Interviewer: A tyrosine on one strand of the target, Protease II from Enterobacteriaceae, is surrounded by side chains from two helices of a 66-residue minibinder.

The target sequence: MGGMAITPDNTIMALAEDFLSRRQYGIRFRNLETGNWYPELLDNVEPSFVWANDSWTFYYVRKHPVTLLPYQVWRHAIGTPASQDKLIYEKKTIPITSACIKRPRSTM

The starting binder: QNEFERFVREYRGLINLWLRVFGLSPSLRERFYELLRRKFEEKSSGEPKDEDFLIEVMKEFDDLIQ

Folding the sequences together gives this model.
Amino acid sequence: MGGMAITPDNTIMALAEDFLSRRQYGIRFRNLETGNWYPELLDNVEPSFVWANDSWTFYYVRKHPVTLLPYQVWRHAIGTPASQDKLIYEKKTIPITSACIKRPRSTM
Amino acid sequence: QNEFERFVREYRGLINLWLRVFGLSPSLRERFYELLRRKFEEKSSGEPKDEDFLIEVMKEFDDLIQ
């Protein structure tokens, strides 16, 4: 399962595919004028996203690392490293109280 | 076109993405826009109504529908 979206100006395609073999989607971008792919990869995403009206700003959803449910909305500027993306919304999680200590994690 | 309608048009994609993904019935969608309009109108003239403003309203709404 995946998804595709094209910018309002029809110049860039976003493609979500399950590249990571761990039930995680990644999003890559293709310049439709040149046929070349932009170098960045947005990982650990839902296939839920939208282009902003400027055809350059992209909003996407990341999954919680434990629950795997939609968790955060991020903003990406095309052609920039994913490490520079802005977190714009994070769903609250149930806090861990001092009376509830998590068990040690098994190996990932 | 009034200032609120322009603001919603600018951020429509983000709002719709957020509403769809984080669990919205039609009634909750209506309640969100009612809150957003109220908060937009409460902000004084000259204060920026930008992405950060929208995010604060989203967080407030999420708290209200707990």
């Amino acid at each position: 399962m995946g998804g595709m979206a094209i910018t309002p100006d029809n110049t860039i395609m976003a493609l979500a595919e399950d590249f990571l073999s761990r039930r995680q989607y990644g999003i890559r971008f293709r310049n439709l004028e040149t046929g070349n792919w932009y170098p960045e990869l947005l990982d650990n995403v839902e296939p839920s996203f939208v282009w902003a009206n400027d055809s350059w700003t992209f909003y996407y959803v990341r999954k919680h690392p434990v629950t795997l449910l939609p968790y955060q909305v991020w903003r990406h500027a095309i052609g920039t490293p994913a490490s520079q993306d802005k977190l714009i919304y994070e769903k609250k999680t149930i806090p861990i109280t001092s009376a509830c200590i998590k068990r040690p994690r098994s190996t990932m | 076109q009034n200032e609120f309608e322009r603001f919603v048009r600018e951020y429509r994609g983000l709002i719709n993405l957020w509403l769809r993904v984080f669990g919205l019935s039609p009634s909750l969608r209506e309640r969100f826009y009612e809150l957003l309009r109220r908060k937009f109108e409460e902000k004084s003239s000259g204060e920026p109504k930008d992405e950060d403003f929208l995010i604060e309203v989203m967080k407030e709404f999420d708290d209200l529908i707990q």

Designer: That is the target's Tyr89. All structures and binding effects here are model predictions, not experimental findings. Each trial is compared with the parent sequence, the best binder so far.

Interviewer: Binder Leu17, in helix 1, rests against target Ser48, Phe49, Val50, Tyr59 and Val61. Does Leu17 to Ser improve binding?

Designer: No, predicted binding declines sharply. Serine touches only target Val73, and is probably too small and polar for this largely hydrophobic patch.

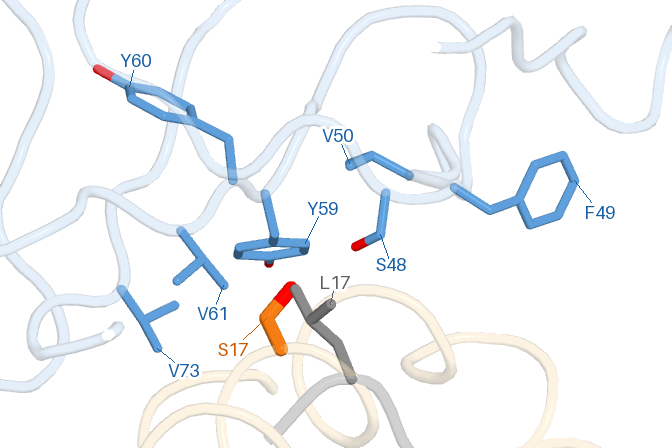
Leu17 to Ser near target Val50, Val61 and Val73, with the old side chain gray, the new one orange and target residues blue. Throughout, dashed lines are the polar contacts of just the one model drawn; a bond that most other predictions lack is treated as absent in the text.

Interviewer: How does binding shift, if at all, with Leu17 to Gln?

Designer: It shifts downward in the prediction. Glutamine touches target Val61 and hydrogen-bonds to the Ser48 backbone, which apparently cannot replace leucine's broad nonpolar contact.

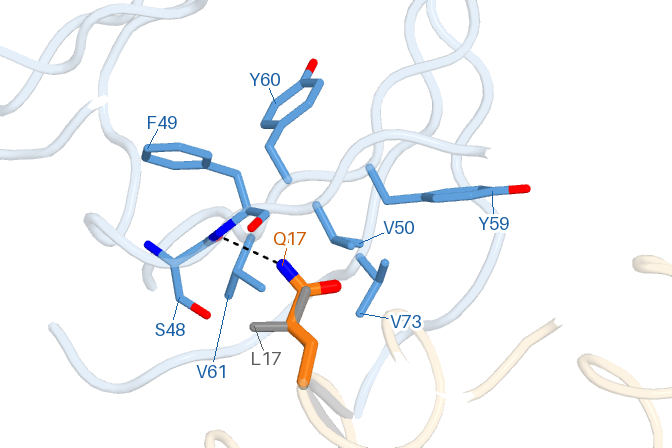
Leu17 to Gln near target Ser48 and Val61, with the old binder laid onto the new pose.

Interviewer: In binder helix 3, Asp52 forms a salt bridge with target Lys86, and Asp62 hydrogen-bonds to Tyr89. Would Asp52 to Ser with Asp62 to Tyr hurt the grip?

Designer: Yes, it is expected to weaken. Ser52 has no lasting contact, and Tyr62 leans on Tyr89 without the hydrogen bond. Either loss could matter.

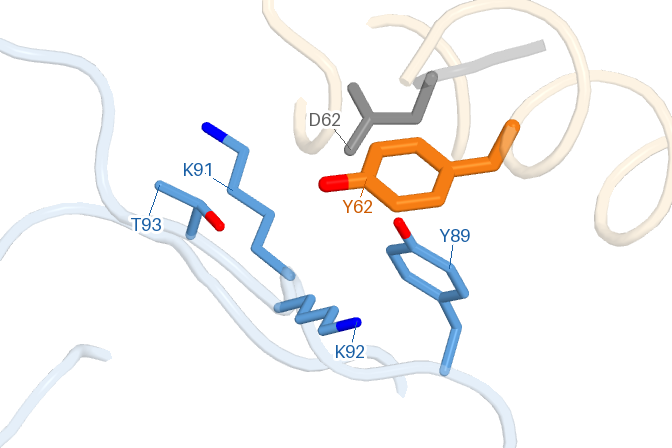
Asp62 to Tyr near target Tyr89, Lys91 and Lys92.

Interviewer: Binder Phe22, in helix 1, nestles among target Pro70, Tyr71, Val73, Tyr89 and Lys91. True or false: Phe22 to Tyr strengthens binding.

Designer: False; modelled binding gets weaker. Tyrosine keeps only Tyr89, perhaps because the pocket has no easy place for its hydroxyl.

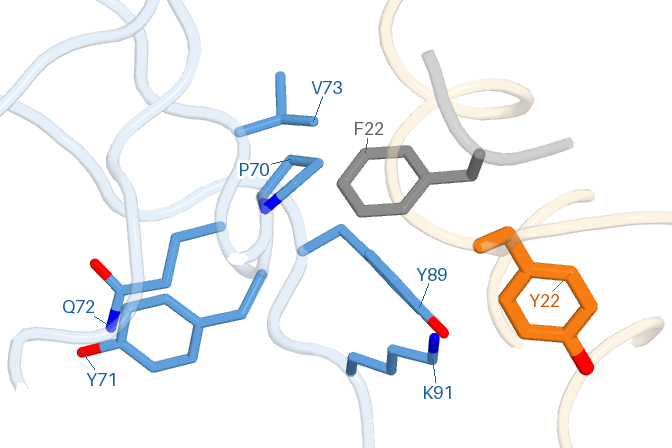
Phe22 to Tyr near target Pro70, Val73 and Tyr89.

Interviewer: In helix 1, binder Glu10 grazes target Asn53, and Leu14 lies against Tyr59 and Ile88. After Glu10 to Leu, Leu14 to Gln, Phe22 to Glu and Asp52 to Glu, is binding more or less avid?

Designer: Less avid, the model suggests. Leu10 still only grazes Asn53, Gln14 loses Ile88, and Glu52 loses the salt bridge. Glu22 hydrogen-bonds to Tyr89 but abandons the remaining pocket. Reduced hydrophobic contact is a plausible cause, though no substitution is isolated.

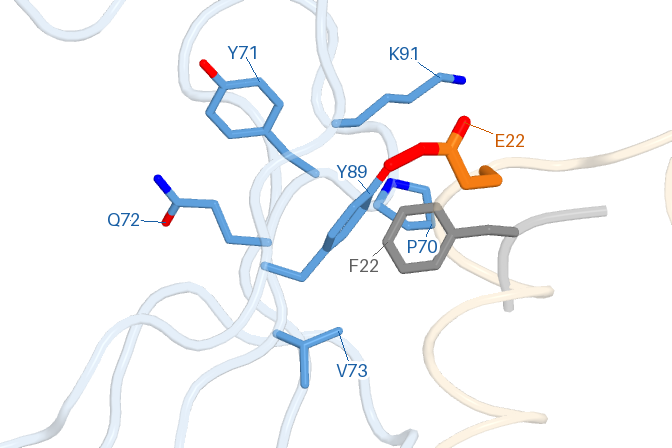
Phe22 to Glu near target Val73, Tyr89 and Lys91.

Interviewer: Binder Trp18, in helix 1, touches target Tyr89, while Glu51, in helix 3, pairs with Arg75 and Lys86. Does combining Glu10 to Tyr, Leu17 to Phe, Trp18 to Gln and Glu51 to Leu improve binding?

Designer: No, computed binding falls steeply, and the pose shifts. Phe17 moves into the pocket Phe22 occupies in the parent. Tyr10 meets target Val50, Gln18 hydrogen-bonds to Lys91, and Leu51 touches Tyr59 but cannot form salt bridges. The cause could lie with any of them.

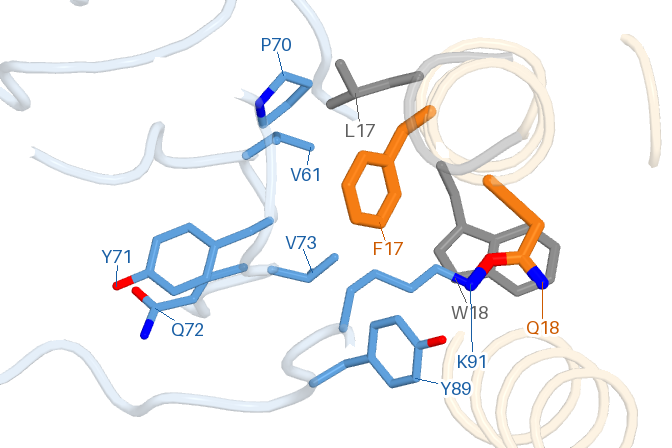
Leu17 to Phe and Trp18 to Gln near target Val73, Tyr89 and Lys91, with the old binder laid onto the new pose.

Interviewer: Binder Asn2 sits in a loop with no stable target contact, and Asp62 bonds to Tyr89. How does binding shift with Asn2 to Ser and Asp62 to Glu?

Designer: It shifts upward in the model, so both enter the parent sequence. Glu62 keeps the hydrogen bond, lies against target Tyr89 and Lys92, and bonds to the Lys92 backbone. Its longer reach may help, although Ser2, still without contacts, could contribute.

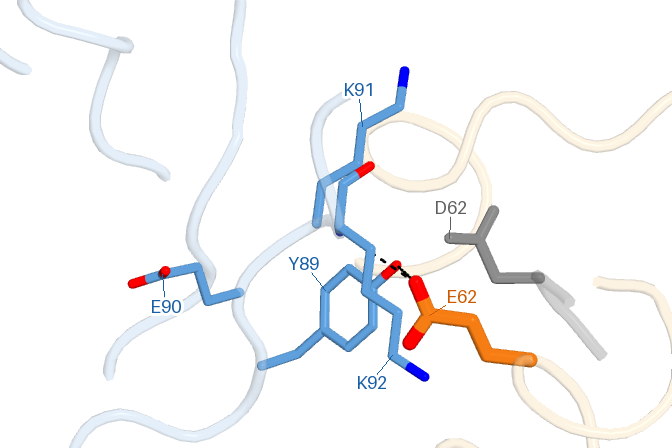
Asp62 to Glu near target Tyr89 and Lys92.

Interviewer: Binder Glu10 now hydrogen-bonds to target Asn53. Would Glu10 to Gln with Glu62 to Ala hurt the grip?

Designer: Yes, the prediction is weaker binding. Gln10 only brushes Asn53, and Ala62 merely touches Tyr89. The lost hydrogen bonds at either position could be responsible.

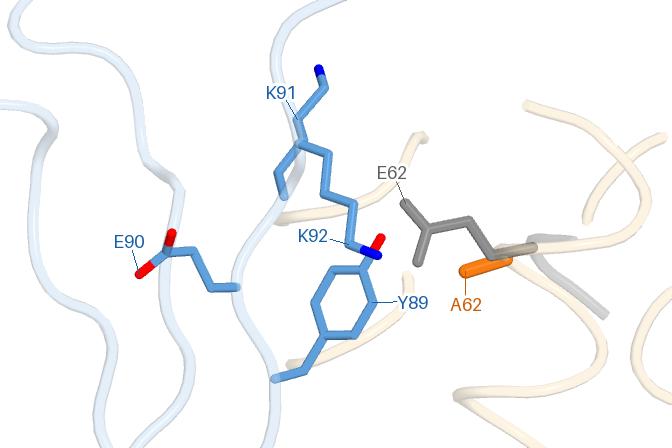
Glu62 to Ala near target Tyr89 and Lys92.

Interviewer: In this parent, binder Phe22 touches target Tyr89, and Glu51 engages Tyr59, Arg75 and Lys86. True or false: Phe22 to Leu with Glu51 to Asp strengthens binding.

Designer: False; predicted binding gets far weaker. Leu22 still touches Tyr89, and Asp51 keeps Tyr59 and Arg75, but neither it nor binder Asp52 pairs with Lys86. The shorter acid or the missing ring may be responsible.

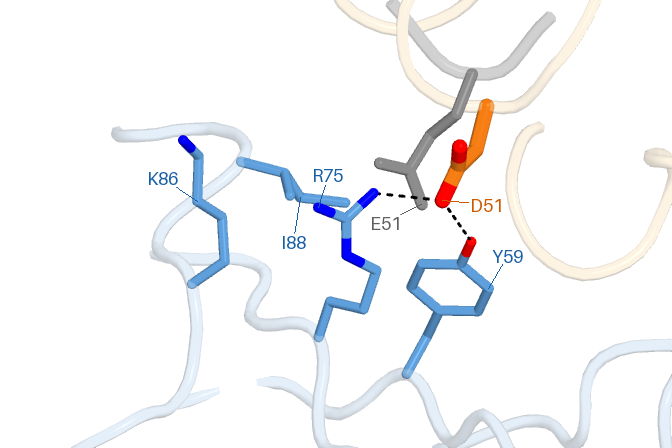
Glu51 to Asp near target Tyr59, Arg75 and Lys86.

Interviewer: Binder Glu62 bonds to target Tyr89 and the Lys92 backbone. After Glu62 to Val alone, is binding more or less avid?

Designer: Less avid, by the prediction. Valine touches Tyr89 but cannot make those hydrogen bonds, and binder Glu51 also loses its salt bridges. Position 62 seems to need a hydrogen-bond acceptor.

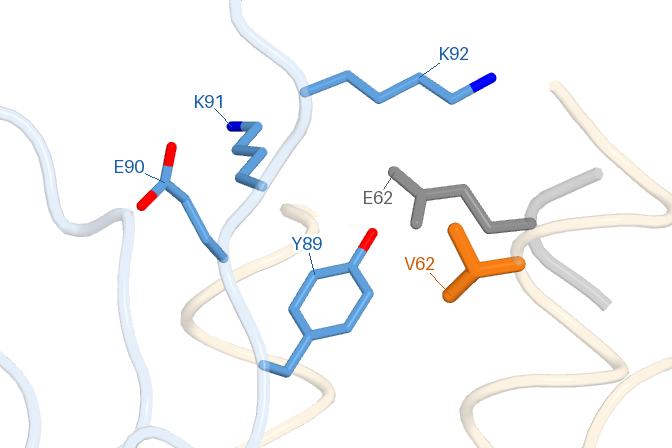
Glu62 to Val near target Tyr89 and Lys92.

Interviewer: Binder Lys59, in helix 3, has no lasting target contact in this parent. Does Lys59 to Gln improve binding?

Designer: Yes, modelled binding improves, and Gln59 is carried forward. It settles against target Tyr89, as does binder Met58. Removing a positive charge near target Lys91 and Lys92 may also ease repulsion.

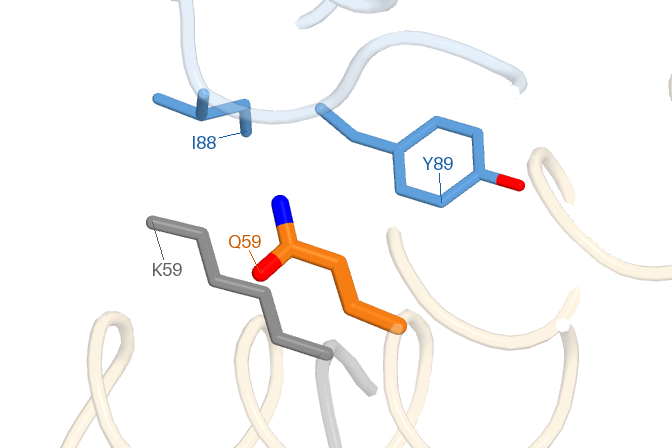
Lys59 to Gln near target Ile88 and Tyr89.

Interviewer: Binder Val21, in helix 1, touches target Val61 and Pro70. How does binding shift with Val21 to Ala?

Designer: It doesn't shift appreciably in the model, so the parent stays. Alanine keeps Val61, which suggests the Pro70 contact adds little.

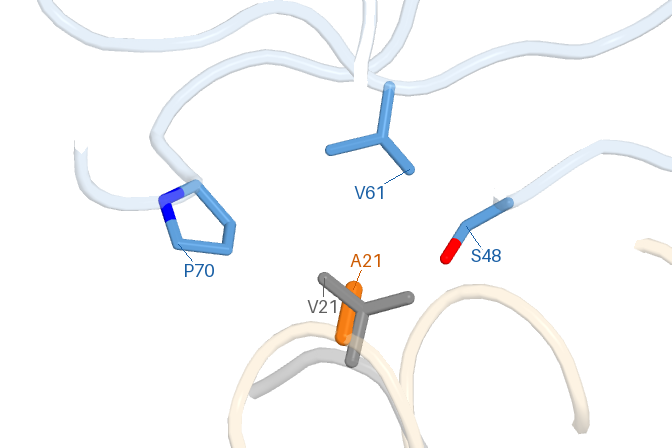
Val21 to Ala near target Val61 and Pro70.

Interviewer: Binder Glu47 is a loop residue without steady contacts, while Glu62 now engages target Tyr89, Lys91 and Lys92. Would Glu47 to Ser with Glu62 to Asp hurt the grip?

Designer: No, binding is expected to hold steady, and the parent is kept. Ser47 remains unengaged. Asp62 gives up the lysines but retains the Tyr89 hydrogen bond, possibly the more important interaction.

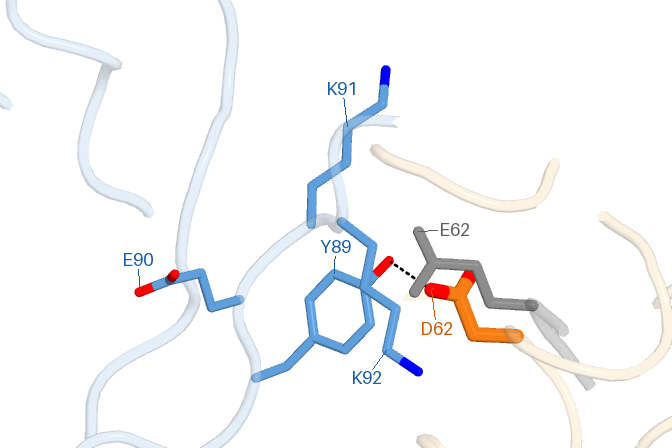
Glu62 to Asp near target Tyr89, Lys91 and Lys92.

Interviewer: Binder Leu28, in helix 2, has no steady target contact, and Ile55, in helix 3, touches Ile88 and Tyr89. True or false: Leu28 to Glu and Ile55 to Ala, together with Val21 to Ala and Glu62 to Asp, strengthen binding.

Designer: True, predicted binding improves, and all are carried forward. Ala21 keeps target Val61, Ala55 keeps Ile88, and Asp62 bonds to Tyr89 and the Lys92 backbone; Glu28 stays unengaged. Binder Leu17 gains Tyr60, Phe22 gains Gln72, and Glu51 regains Lys86. Smaller side chains may let the helices settle closer, but no single substitution can be credited.

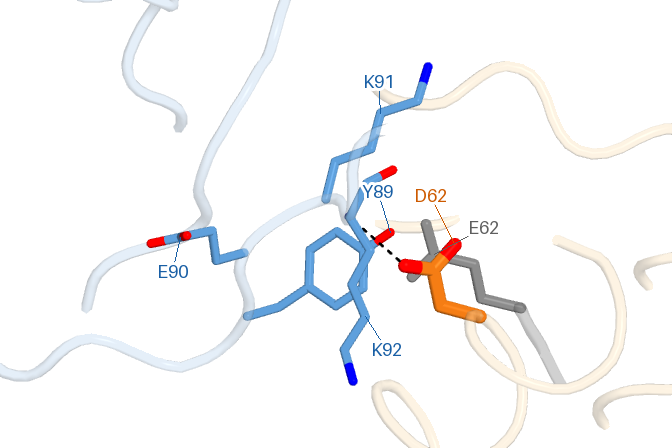
Glu62 to Asp near target Tyr89, Glu90 and Lys92.

Interviewer: Binder Phe22 now fills its pocket, and Glu51 engages target Tyr59, Arg75, Lys86 and Ile88. After Phe22 to Tyr with Glu51 to Ser, is binding more or less avid?

Designer: Much less avid, the model indicates. Tyr22 keeps only Tyr89 and Lys91, and Ser51 just hydrogen-bonds to Arg75. Tyrosine already fares worse alone, and losing Glu51's salt bridges probably compounds that.

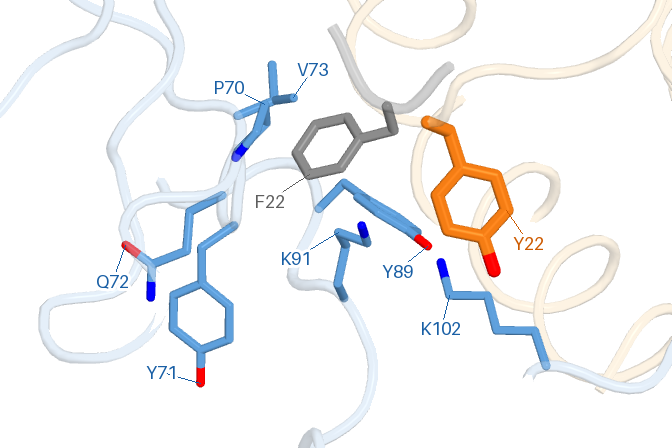
Phe22 to Tyr near target Pro70, Tyr89 and Lys91.

Interviewer: In helix 1, binder Tyr11 skims target Tyr59, and Trp18 rests on Tyr89. Does Tyr11 to Ile with Trp18 to Phe improve binding?

Designer: No, computed binding declines. Ile11 has no stable contact, while Phe18 keeps Tyr89 and adds Val73. Elsewhere, binder Asp63 loses its salt bridge to target Lys92. The contacts don't clearly explain the decline.

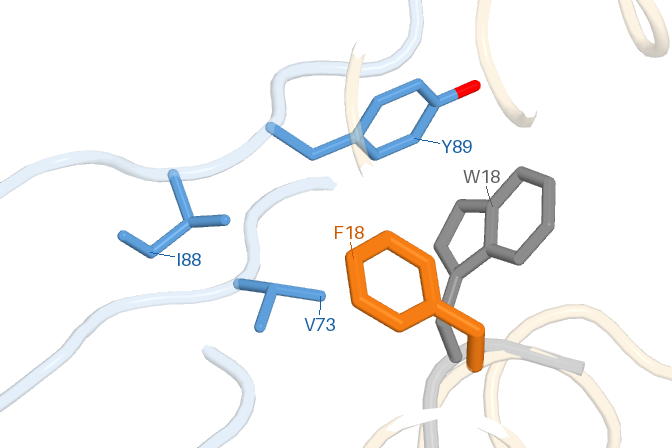
Trp18 to Phe near target Val73 and Tyr89.

Interviewer: Along helix 3, binder Asp52 pairs with target Lys86, Asp62 bonds to Tyr89 and Lys92, and Asp63 pairs with Lys92. How does binding shift with Trp18 to Phe, Asp52 to Asn, Asp62 to Asn and Asp63 to Glu?

Designer: It shifts downward in the prediction. Phe18 again touches Val73 and Tyr89, Asn62 keeps only the Tyr89 hydrogen bond, and Asn52 and Glu63 disengage. Weaker attraction to the target's lysines may contribute.

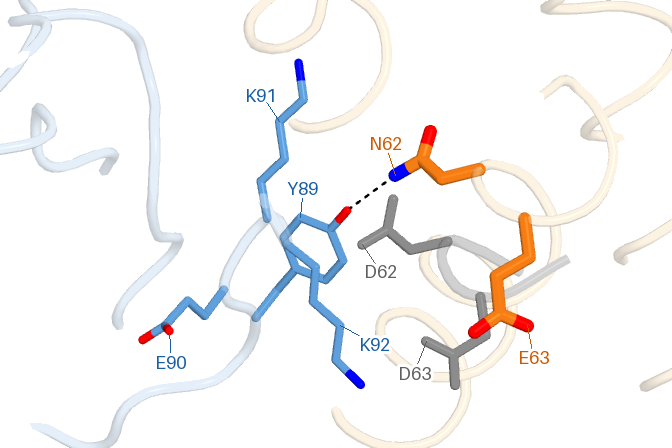
Asp62 to Asn and Asp63 to Glu near target Tyr89 and Lys92.

Interviewer: Binder Met58, in helix 3, only brushes target Ile88 and Tyr89. Would Met58 to Phe hurt the grip?

Designer: No, modelled binding holds steady, and the parent stays. The ring sits against both residues, but binder Phe22 loses Gln72, perhaps offsetting any benefit.

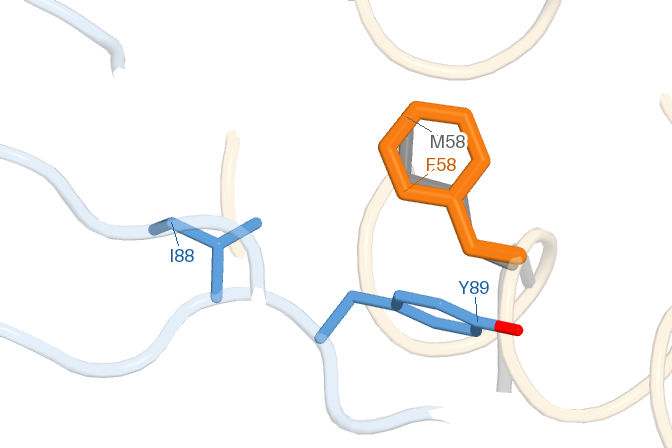
Met58 to Phe near target Ile88 and Tyr89.

Interviewer: Binder Leu14 touches target Tyr59 and Ile88, Leu17 covers the patch around Val50, Trp18 touches Tyr89, and Ala55 touches Ile88. True or false: Leu14 to Val, Leu17 to Val, Trp18 to Lys and Ala55 to Val strengthen binding.

Designer: False; predicted binding gets far weaker. Val14 keeps its partners, Val55 adds Tyr89, and Lys18 hydrogen-bonds to Tyr89, but Val17 reaches only Val50 and Val73. That fits the other losses at position 17, though the substitutions cannot be separated.

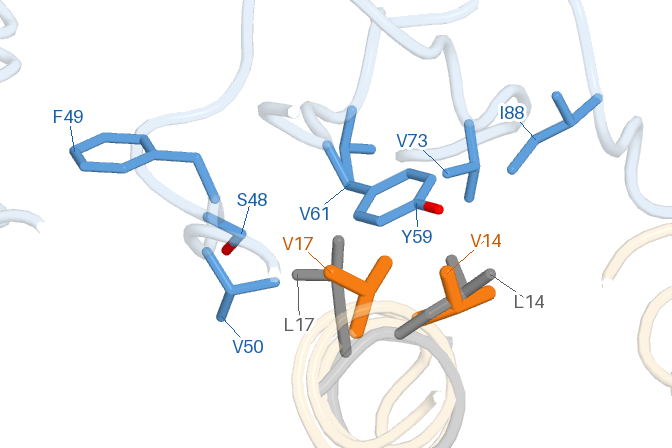
Leu17 to Val and Leu14 to Val near target Val50, Tyr59 and Ile88.

Interviewer: Which design comes out best?

Designer: The one carrying Asn2 to Ser, Val21 to Ala, Leu28 to Glu, Ile55 to Ala and Lys59 to Gln, with position 62 back at aspartate. It is predicted to bind far better than the start, with a confidently modelled interface.

Its sequence: QSEFERFVREYRGLINLWLRAFGLSPSERERFYELLRRKFEEKSSGEPKDEDFLAEVMQEFDDLIQ

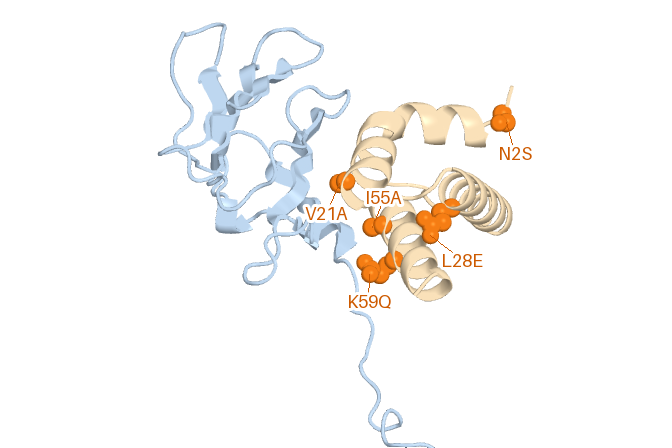
The final complex, with the target pale blue, the binder pale orange and side chains that differ from the start as orange spheres.

Interviewer: What does this target want from a binder?

Designer: The predictions favor hydrophobic side chains on helix 1: Leu17 on the target's Val50 and Val61 patch, and Phe22 between Pro70 and Tyr89. Leu14 and Trp18 support them, though neither is tested alone. On helix 3, they favor Glu51, Asp52 and Asp63 facing target Arg75, Lys86 and Lys92, with neutral Gln59 and either aspartate or glutamate at 62 beside Tyr89. Alanine suffices at 21 and, in combination, at 55.

They argue against small or polar residues at 17, tyrosine at 22, lysine at 59 and nonpolar residues at 62. Shortening or neutralizing Glu51 also looks best avoided, although that evidence comes only from combined substitutions.